# Reshaping a minibinder for a DUF1653 protein

The binder covers a largely nonpolar stretch of β-sheet and a neighbouring patch of aromatic and basic side chains on its target, a DUF1653 domain-containing protein from Pseudomonadota. All structures and outcomes here are computed, so even plausible binding effects remain unmeasured.

Target: MSHVPEQPHSVKTGERYRHYKGGLYEIICQAIQESDLSPVVVYRPLSGDTHTAWTRPLNVFFEMVQVGERMTQRFTLVDSDS

Starting binder: LSAREEAEEVRRFLARRLGLKPEEVSVMQIRIPANGDLEEGGEIAFLITIKRAIFVLSRRDYEVLKQ

Predicted structure:
Amino acid sequence: MSHVPEQPHSVKTGERYRHYKGGLYEIICQAIQESDLSPVVVYRPLSGDTHTAWTRPLNVFFEMVQVGERMTQRFTLVDSDS
Amino acid sequence: LSAREEAEEVRRFLARRLGLKPEEVSVMQIRIPANGDLEEGGEIAFLITIKRAIFVLSRRDYEVLKQ
Repeated sequence: MSHVPEQPHSVKTGERYRHYKGGLYEIICQAIQESDLSPVVVYRPLSGDTHTAWTRPLNVFFEMVQVGERMTQRFTLVDSDS
Repeated sequence: LSAREEAEEVRRFLARRLGLKPEEVSVMQIRIPANGDLEEGGEIAFLITIKRAIFVLSRRDYEVLKQ
């Protein structure tokens, strides 16, 4: 592959995302959902029940959600340098 | 069964079904959220790693498969 396309809908293990309701999560991996071969994200909370890992479709993970009159990202990448 | 015990059951089942050694299969219990907004409730699923392939299999589908 001679060119890496822009990929706004991918995640890397260890990246941290903030849920729009405040919770912080860490990416475990991307995976393939067995039933339909669609891409999913696996992630865990960094506080609260940190032993439970969750999965959502990749496109749903990156959805915009309506909060009041604004559209906001369900999960927003957190800058690891801060 | 506990989350760890069920994951081990799934791991052994898959290794046997696929003709693999148990150490070639990794399984971790995970959850599919009940609704689109919150990480709570929901359905049990399994994160499965075989070599470099990584899959999610729902508990519901696992139960059908092992029939």

Each candidate carries replacements in the binder and is compared with the parent, the best design so far.

## R to Y at position 31, E to M at 40, F to V at 55

What happens when two charges and a phenyl ring are replaced?

Result: Computed binding goes down sharply, with no reliable pose. The parent's R31 pairs its backbone with target A53 and T55 and rests against T52 and W54. Binder F55 covers target I32, which a smaller valine may do poorly, while E40 only grazes the target.

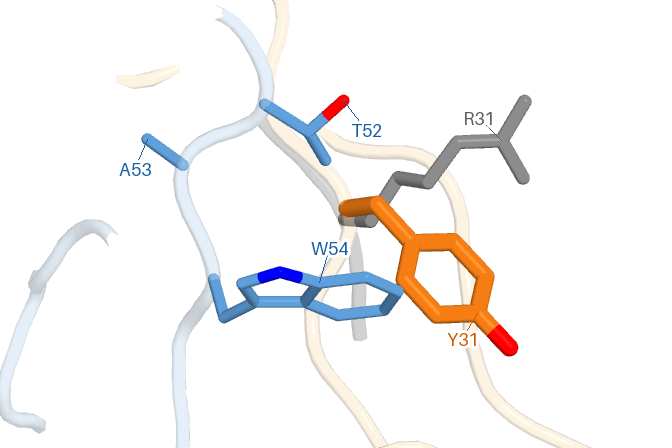
R to Y at position 31, overlaid on the parent's pose near target T52, A53 and W54, with the old side chain gray, the new orange and the target blue. The close-ups each come from a single predicted structure, whose polar contacts are dashed; the discussion ignores those that don't recur across predictions.

## D to Y at position 37, E to L at 39, I to V at 54

How does an uncharged loop with a trimmed third strand fare?

Result: The candidate ranks far lower and has no dependable placement. Binder D37 and E39 form salt bridges with target R74 and R56, respectively, which neither replacement can make. Valine also offers target C29 and A31 less surface.

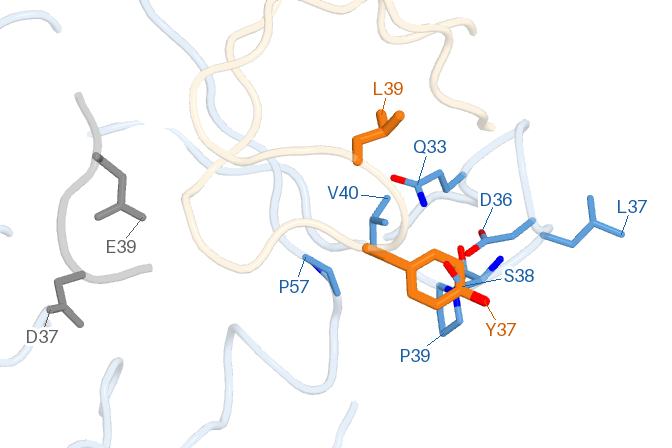
E to L at position 39 and D to Y at 37, overlaid on the parent's pose, with target Q33, D36 and V40.

## P to F at position 33, L to Q at 38, E to Y at 39

What do two aromatics and an amide do in the loop?

Result: This is expected to be a much weaker binder, and its position is uncertain. Binder P33 lies against target W54 and R56, L38 against K21, and E39 hydrogen-bonds to Y43. Two large rings may crowd this patch.

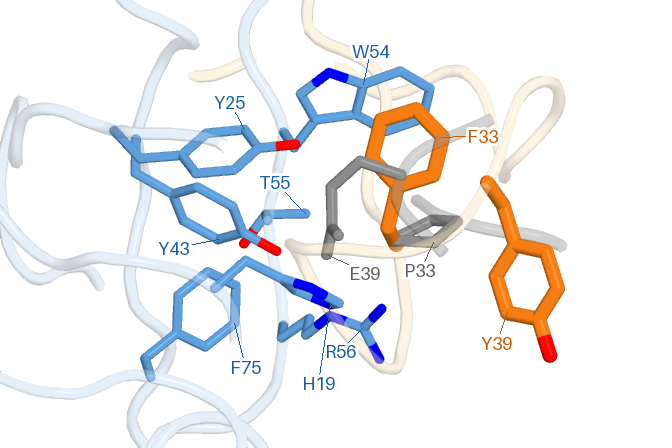
E to Y at position 39 and P to F at 33, overlaid on the parent's pose near target Y43, W54 and R56.

## I to N at position 30, P to G at 33, L to M at 47

What follows from more polar or flexible residues?

Result: Computed binding falls steeply, leaving no trustworthy complex. Binder I30 and L47 both meet target V42, a nonpolar setting that probably suits asparagine badly. Glycine gives up proline's rigidity and its surface against target W54.

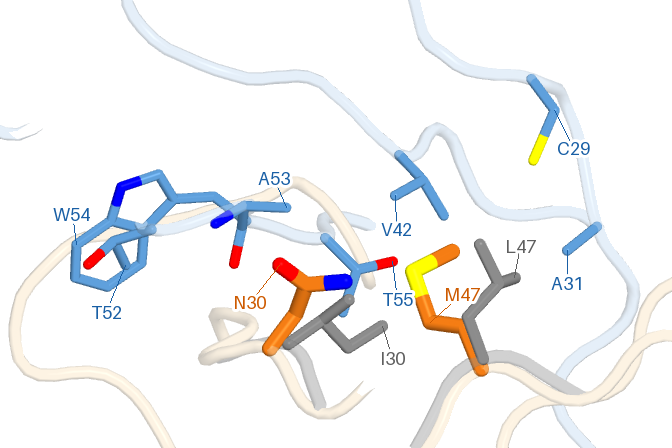
I to N at position 30 and L to M at 47, overlaid on the parent's pose near target C29, V42 and T55.

## N to W at position 35, E to N at 39, F to W at 55

What comes of two tryptophans and one less acid?

Result: The design ranks much lower, without a convincing pose. Asparagine lacks the charge that binder E39 offers target R56. Tryptophans add bulk beside target R56 and I32, though their share of the loss is unknown.

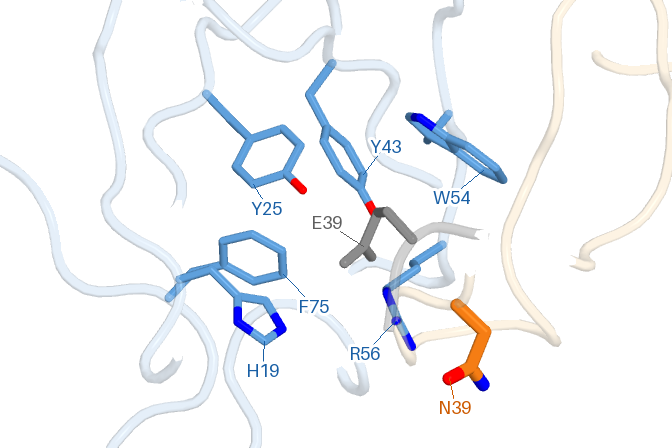
E to N at position 39, overlaid on the parent's pose near target Y25, Y43 and R56.

## R to W at position 31, I to S at 32, V to I at 56

How do the two strands that pair with the target respond?

Result: A far weaker binder is expected, with its docking unresolved. Serine shrinks the nonpolar surface that binder I32 presents to target T55. The larger side chains at 31 and 56 may disturb the backbone pairing there.

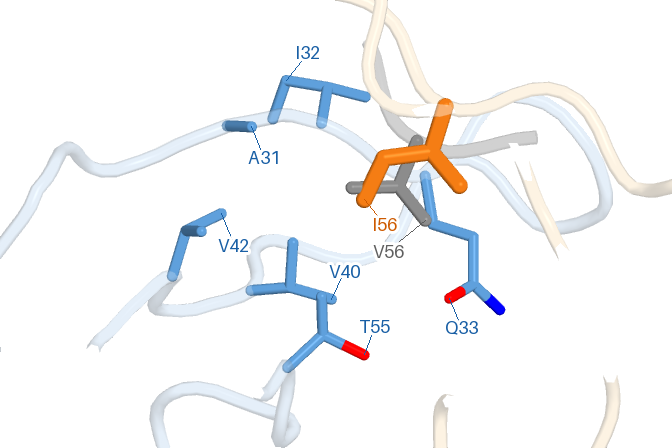
V to I at position 56, near target A31, I32 and V40.

## R to K at position 31, E to T at 39, L to M at 47

What if two conservative swaps accompany a neutral loop residue?

Result: Computed binding goes far down, and no clear pose emerges. Lysine keeps the charge but loses arginine's flat tip, possibly useful near target W54. Threonine cannot form the salt bridge to target R56, and methionine reshapes the contact with V42.

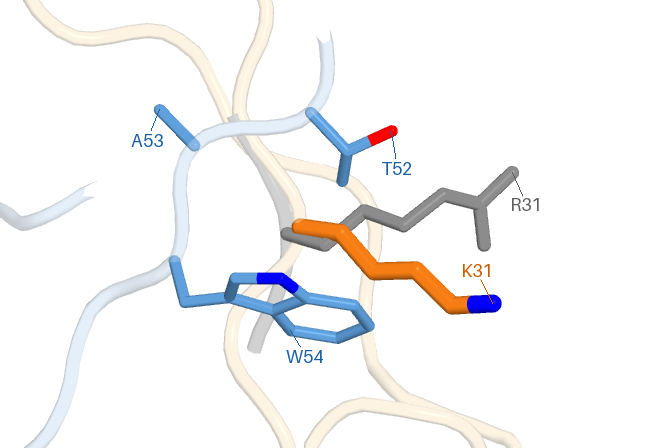
R to K at position 31, overlaid on the parent's pose near target T52, A53 and W54.

## E to L at position 40, L to V at 47, D to N at 61

What happens with two fewer acids and a shorter second-strand residue?

Result: This candidate ranks far lower and cannot be placed reliably. Neutralizing binder D61 should ease repulsion from target E34, but valine at 47 may fall short of target C29 and V42.

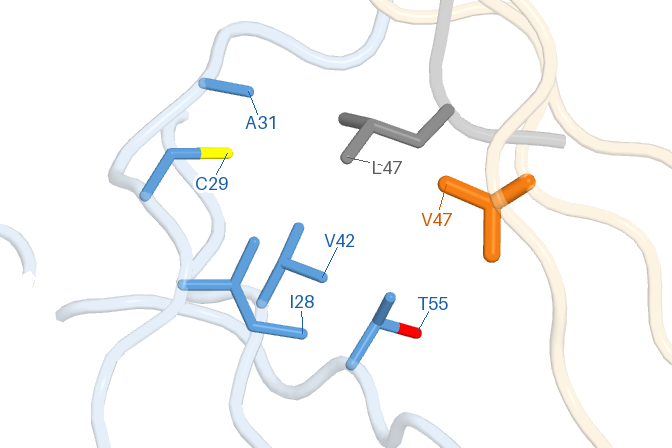
L to V at position 47, near target C29, A31 and V42.

## L to P at position 38, I to H at 54, F to T at 55

How does a stiffer loop with a more polar third strand perform?

Result: Computed binding goes up, making this the new parent. Binder H54 retains the contacts with target C29 and A31 and the backbone bond to I32. Binder T55 meets target E34 instead of I32, plausibly a suitable neighbour for a hydroxyl.

Binder P38 only brushes target K21 but may steady the loop. Binder D37 gains contact with target Y20, while backbone bonds from binder G36 to target R74 and binder D37 to target H19 disappear. No single replacement can claim the gain.

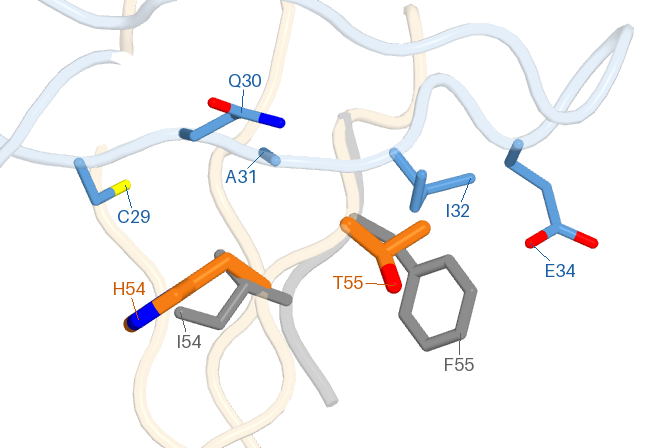
I to H at position 54 and F to T at 55, near target C29, I32 and E34.

## I to V at position 32, D to Q at 37, L to F at 47

What follows from resizing two nonpolar residues and neutralizing the loop's aspartate?

Result: The candidate is expected to be a much weaker binder, with no settled pose. In this parent, D37 forms salt bridges with target R56 and R74, which glutamine cannot. Phenylalanine may crowd target V42, whereas binder I32 makes little contact to lose.

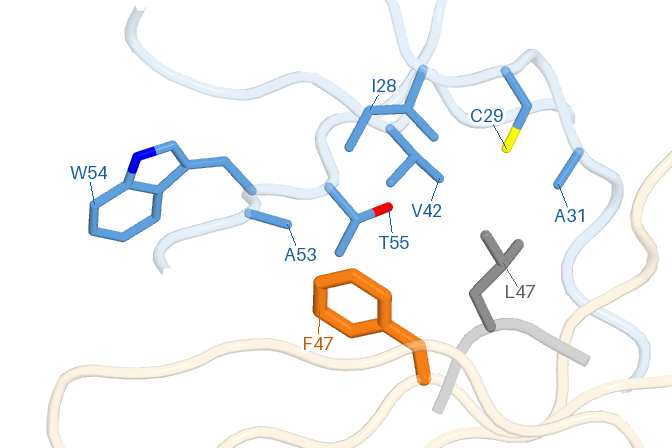
L to F at position 47, near target C29, A31 and V42.

## E to P at position 39, H to I at 54, T to F at 55

What does another proline do alongside the original third strand?

Result: It ranks lower. Binder P39 touches target Y25 and W54 but forfeits the hydrogen bond to Y43 and salt bridge to R56. Binder P33 also leaves target R56. Position 54 keeps its contacts and F55 returns to target I32, so either loop or strand could be responsible.

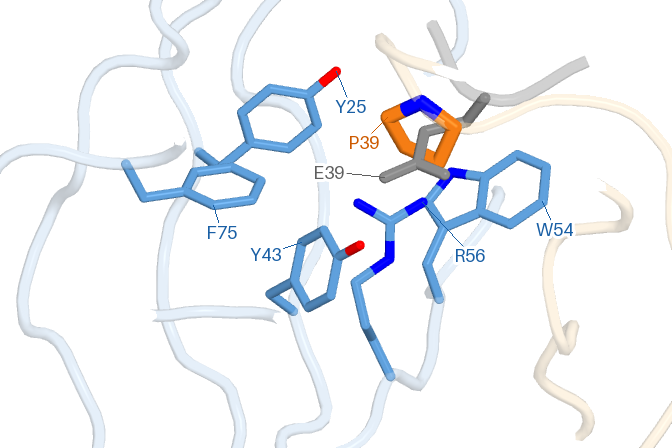
E to P at position 39, near target Y25, Y43, W54 and R56.

## R to E at position 31, G to V at 36, D to E at 37

How does a charge reversal combine with a bulkier loop?

Result: Computed binding drops heavily, and the pose is undetermined. Binder G36 bonds through its backbone to target R56, perhaps in a shape valine resists. Position 31 changes sign beside target W54, while 37 stays acidic.

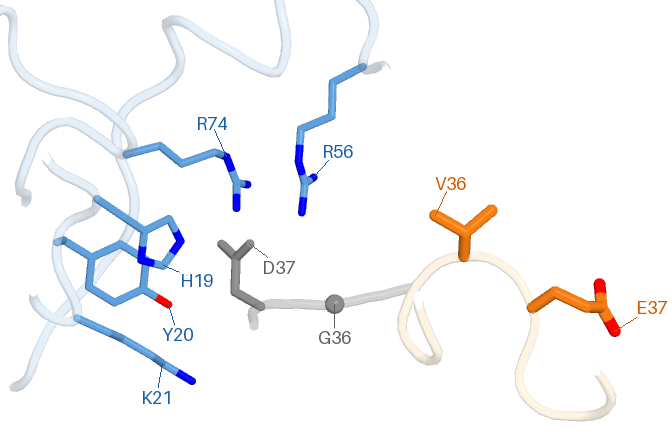
D to E at position 37 and G to V at 36, overlaid on the parent's pose near target H19, R56 and R74.

## A to P at position 34, D to E at 37, E to D at 39

What if the loop gains a proline and its acids trade lengths?

Result: A stronger binder is expected, and it becomes the parent. The longer binder E37 hydrogen-bonds to target H19 and Y20 and keeps the R74 salt bridge. Binder D39 merely grazes target W54, and positions 33, 37 and 39 all lose target R56.

Those losses mean contacts alone do not explain the gain. Binder P34, without a steady contact, may help by stiffening the loop.

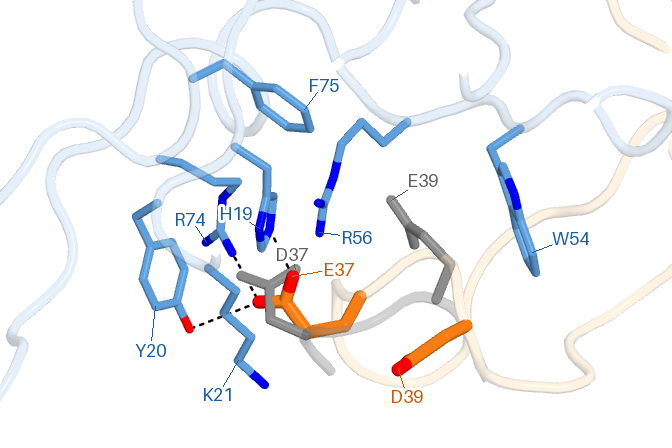
D to E at position 37 and E to D at 39, near target H19, Y20, W54 and R74.

## A to P at position 3, N to D at 35, E to K at 40

What do replacements outside the main contacts do?

Result: The ranking is essentially unchanged, so the parent stays. Binder positions 3 and 35 make no lasting contact, and 40 skims target W54 with either charge. Binder M28 loses target I28 at no evident cost.

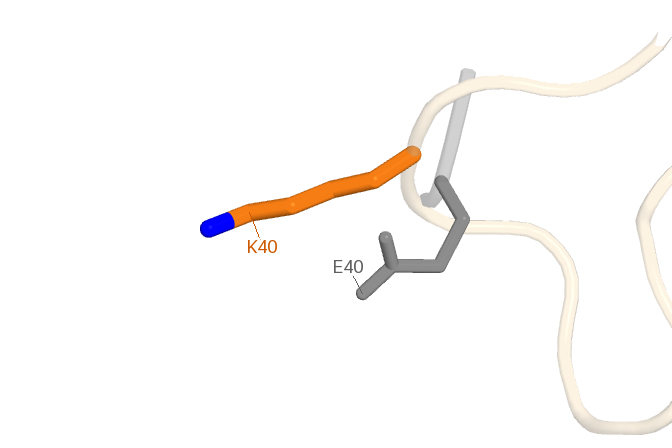
E to K at position 40, with no target residue close enough to draw.

## E to D at position 37, H to P at 54, T to W at 55

How does a shorter acid fare with new rings in the third strand?

Result: Computed binding goes down greatly, with no credible pose. Proline has no backbone NH and probably disrupts strand pairing with target I32. Tryptophan adds bulk near target E34, while aspartate at 37 has served earlier parents.

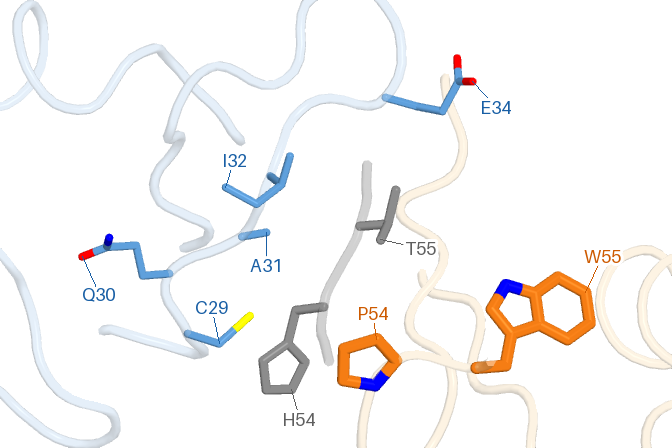
H to P at position 54 and T to W at 55, overlaid on the parent's pose near target C29, I32 and E34.

## L to V at position 47, T to K at 55, L to Q at 57

What happens with a lysine near the target's acid and two leucines replaced?

Result: The candidate ranks much lower, its placement in doubt. Binder T55 and L57 both touch target E34, so lysine might attract it. Any benefit is perhaps outweighed by losing leucine's bulk, at 57 or against target C29 and V42 at 47.

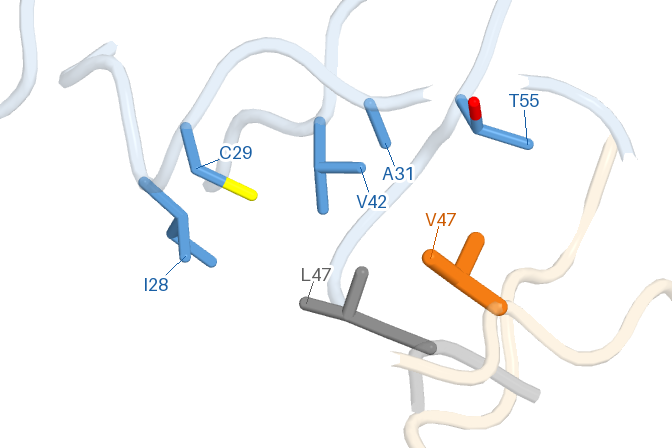
L to V at position 47, overlaid on the parent's pose near target C29, A31 and V42.

## E to L at position 37, G to A at 41, V to I at 56

What do three more hydrophobic residues bring?

Result: This is expected to be a far weaker binder. Binder L37 abandons target H19, Y20 and R74, a likely cause, and A41 no longer brushes W54. Binder I56 keeps its backbone bonds but touches target A31 instead of V40, while binder I30 loses target V42.

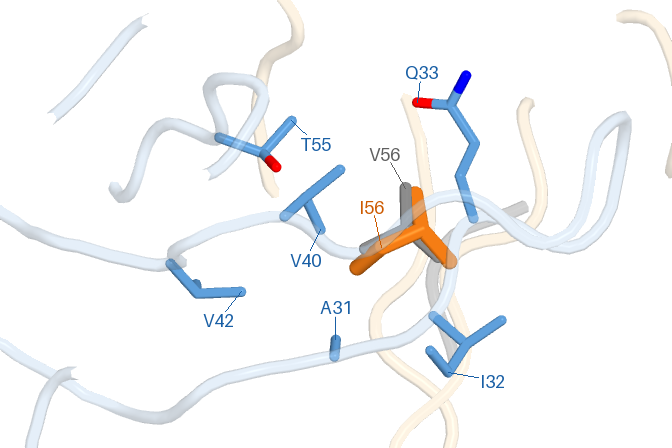
V to I at position 56, near target A31, I32 and V40.

## What this target wants

The best design carries P34, E37, P38, D39, H54 and T55. It ranks far higher than the start, with a confidently predicted interface.

Final binder: LSAREEAEEVRRFLARRLGLKPEEVSVMQIRIPPNGEPDEGGEIAFLITIKRAHTVLSRRDYEVLKQ

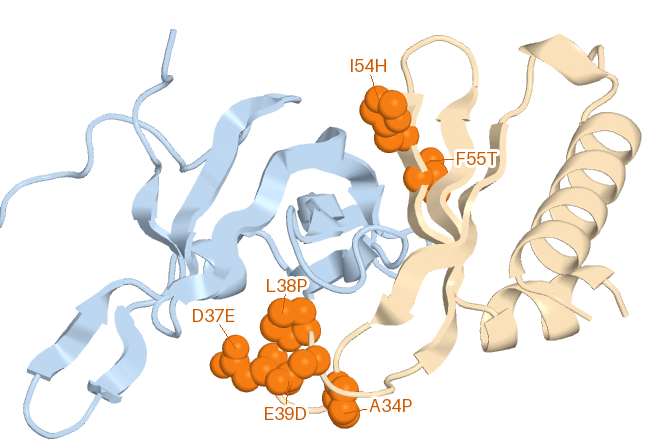
The final complex, with the target pale blue, the binder pale orange and changed side chains as orange spheres.

Because replacements came in groups, each preference is an inference. The predictions favor two paired strands: binder R31 bonding to target A53 and T55, and binder H54 and V56 to the target's I32–E34 edge. They also favor mid-sized nonpolar side chains at binder 30 and 47 over target V42, and a small polar one at 55 beside target E34.

In the loop, they favor an acid at binder 37 reaching target H19, Y20 and R74, with binder P33 and P38 against target W54. Position 39 is acidic in every parent, although its salt bridge appears dispensable.

The predictions argue against neutralizing 37, putting proline in the third strand or placing tryptophan at 55. Every candidate replacing binder R31, L47 or V56 ranks far lower, so these are best preserved.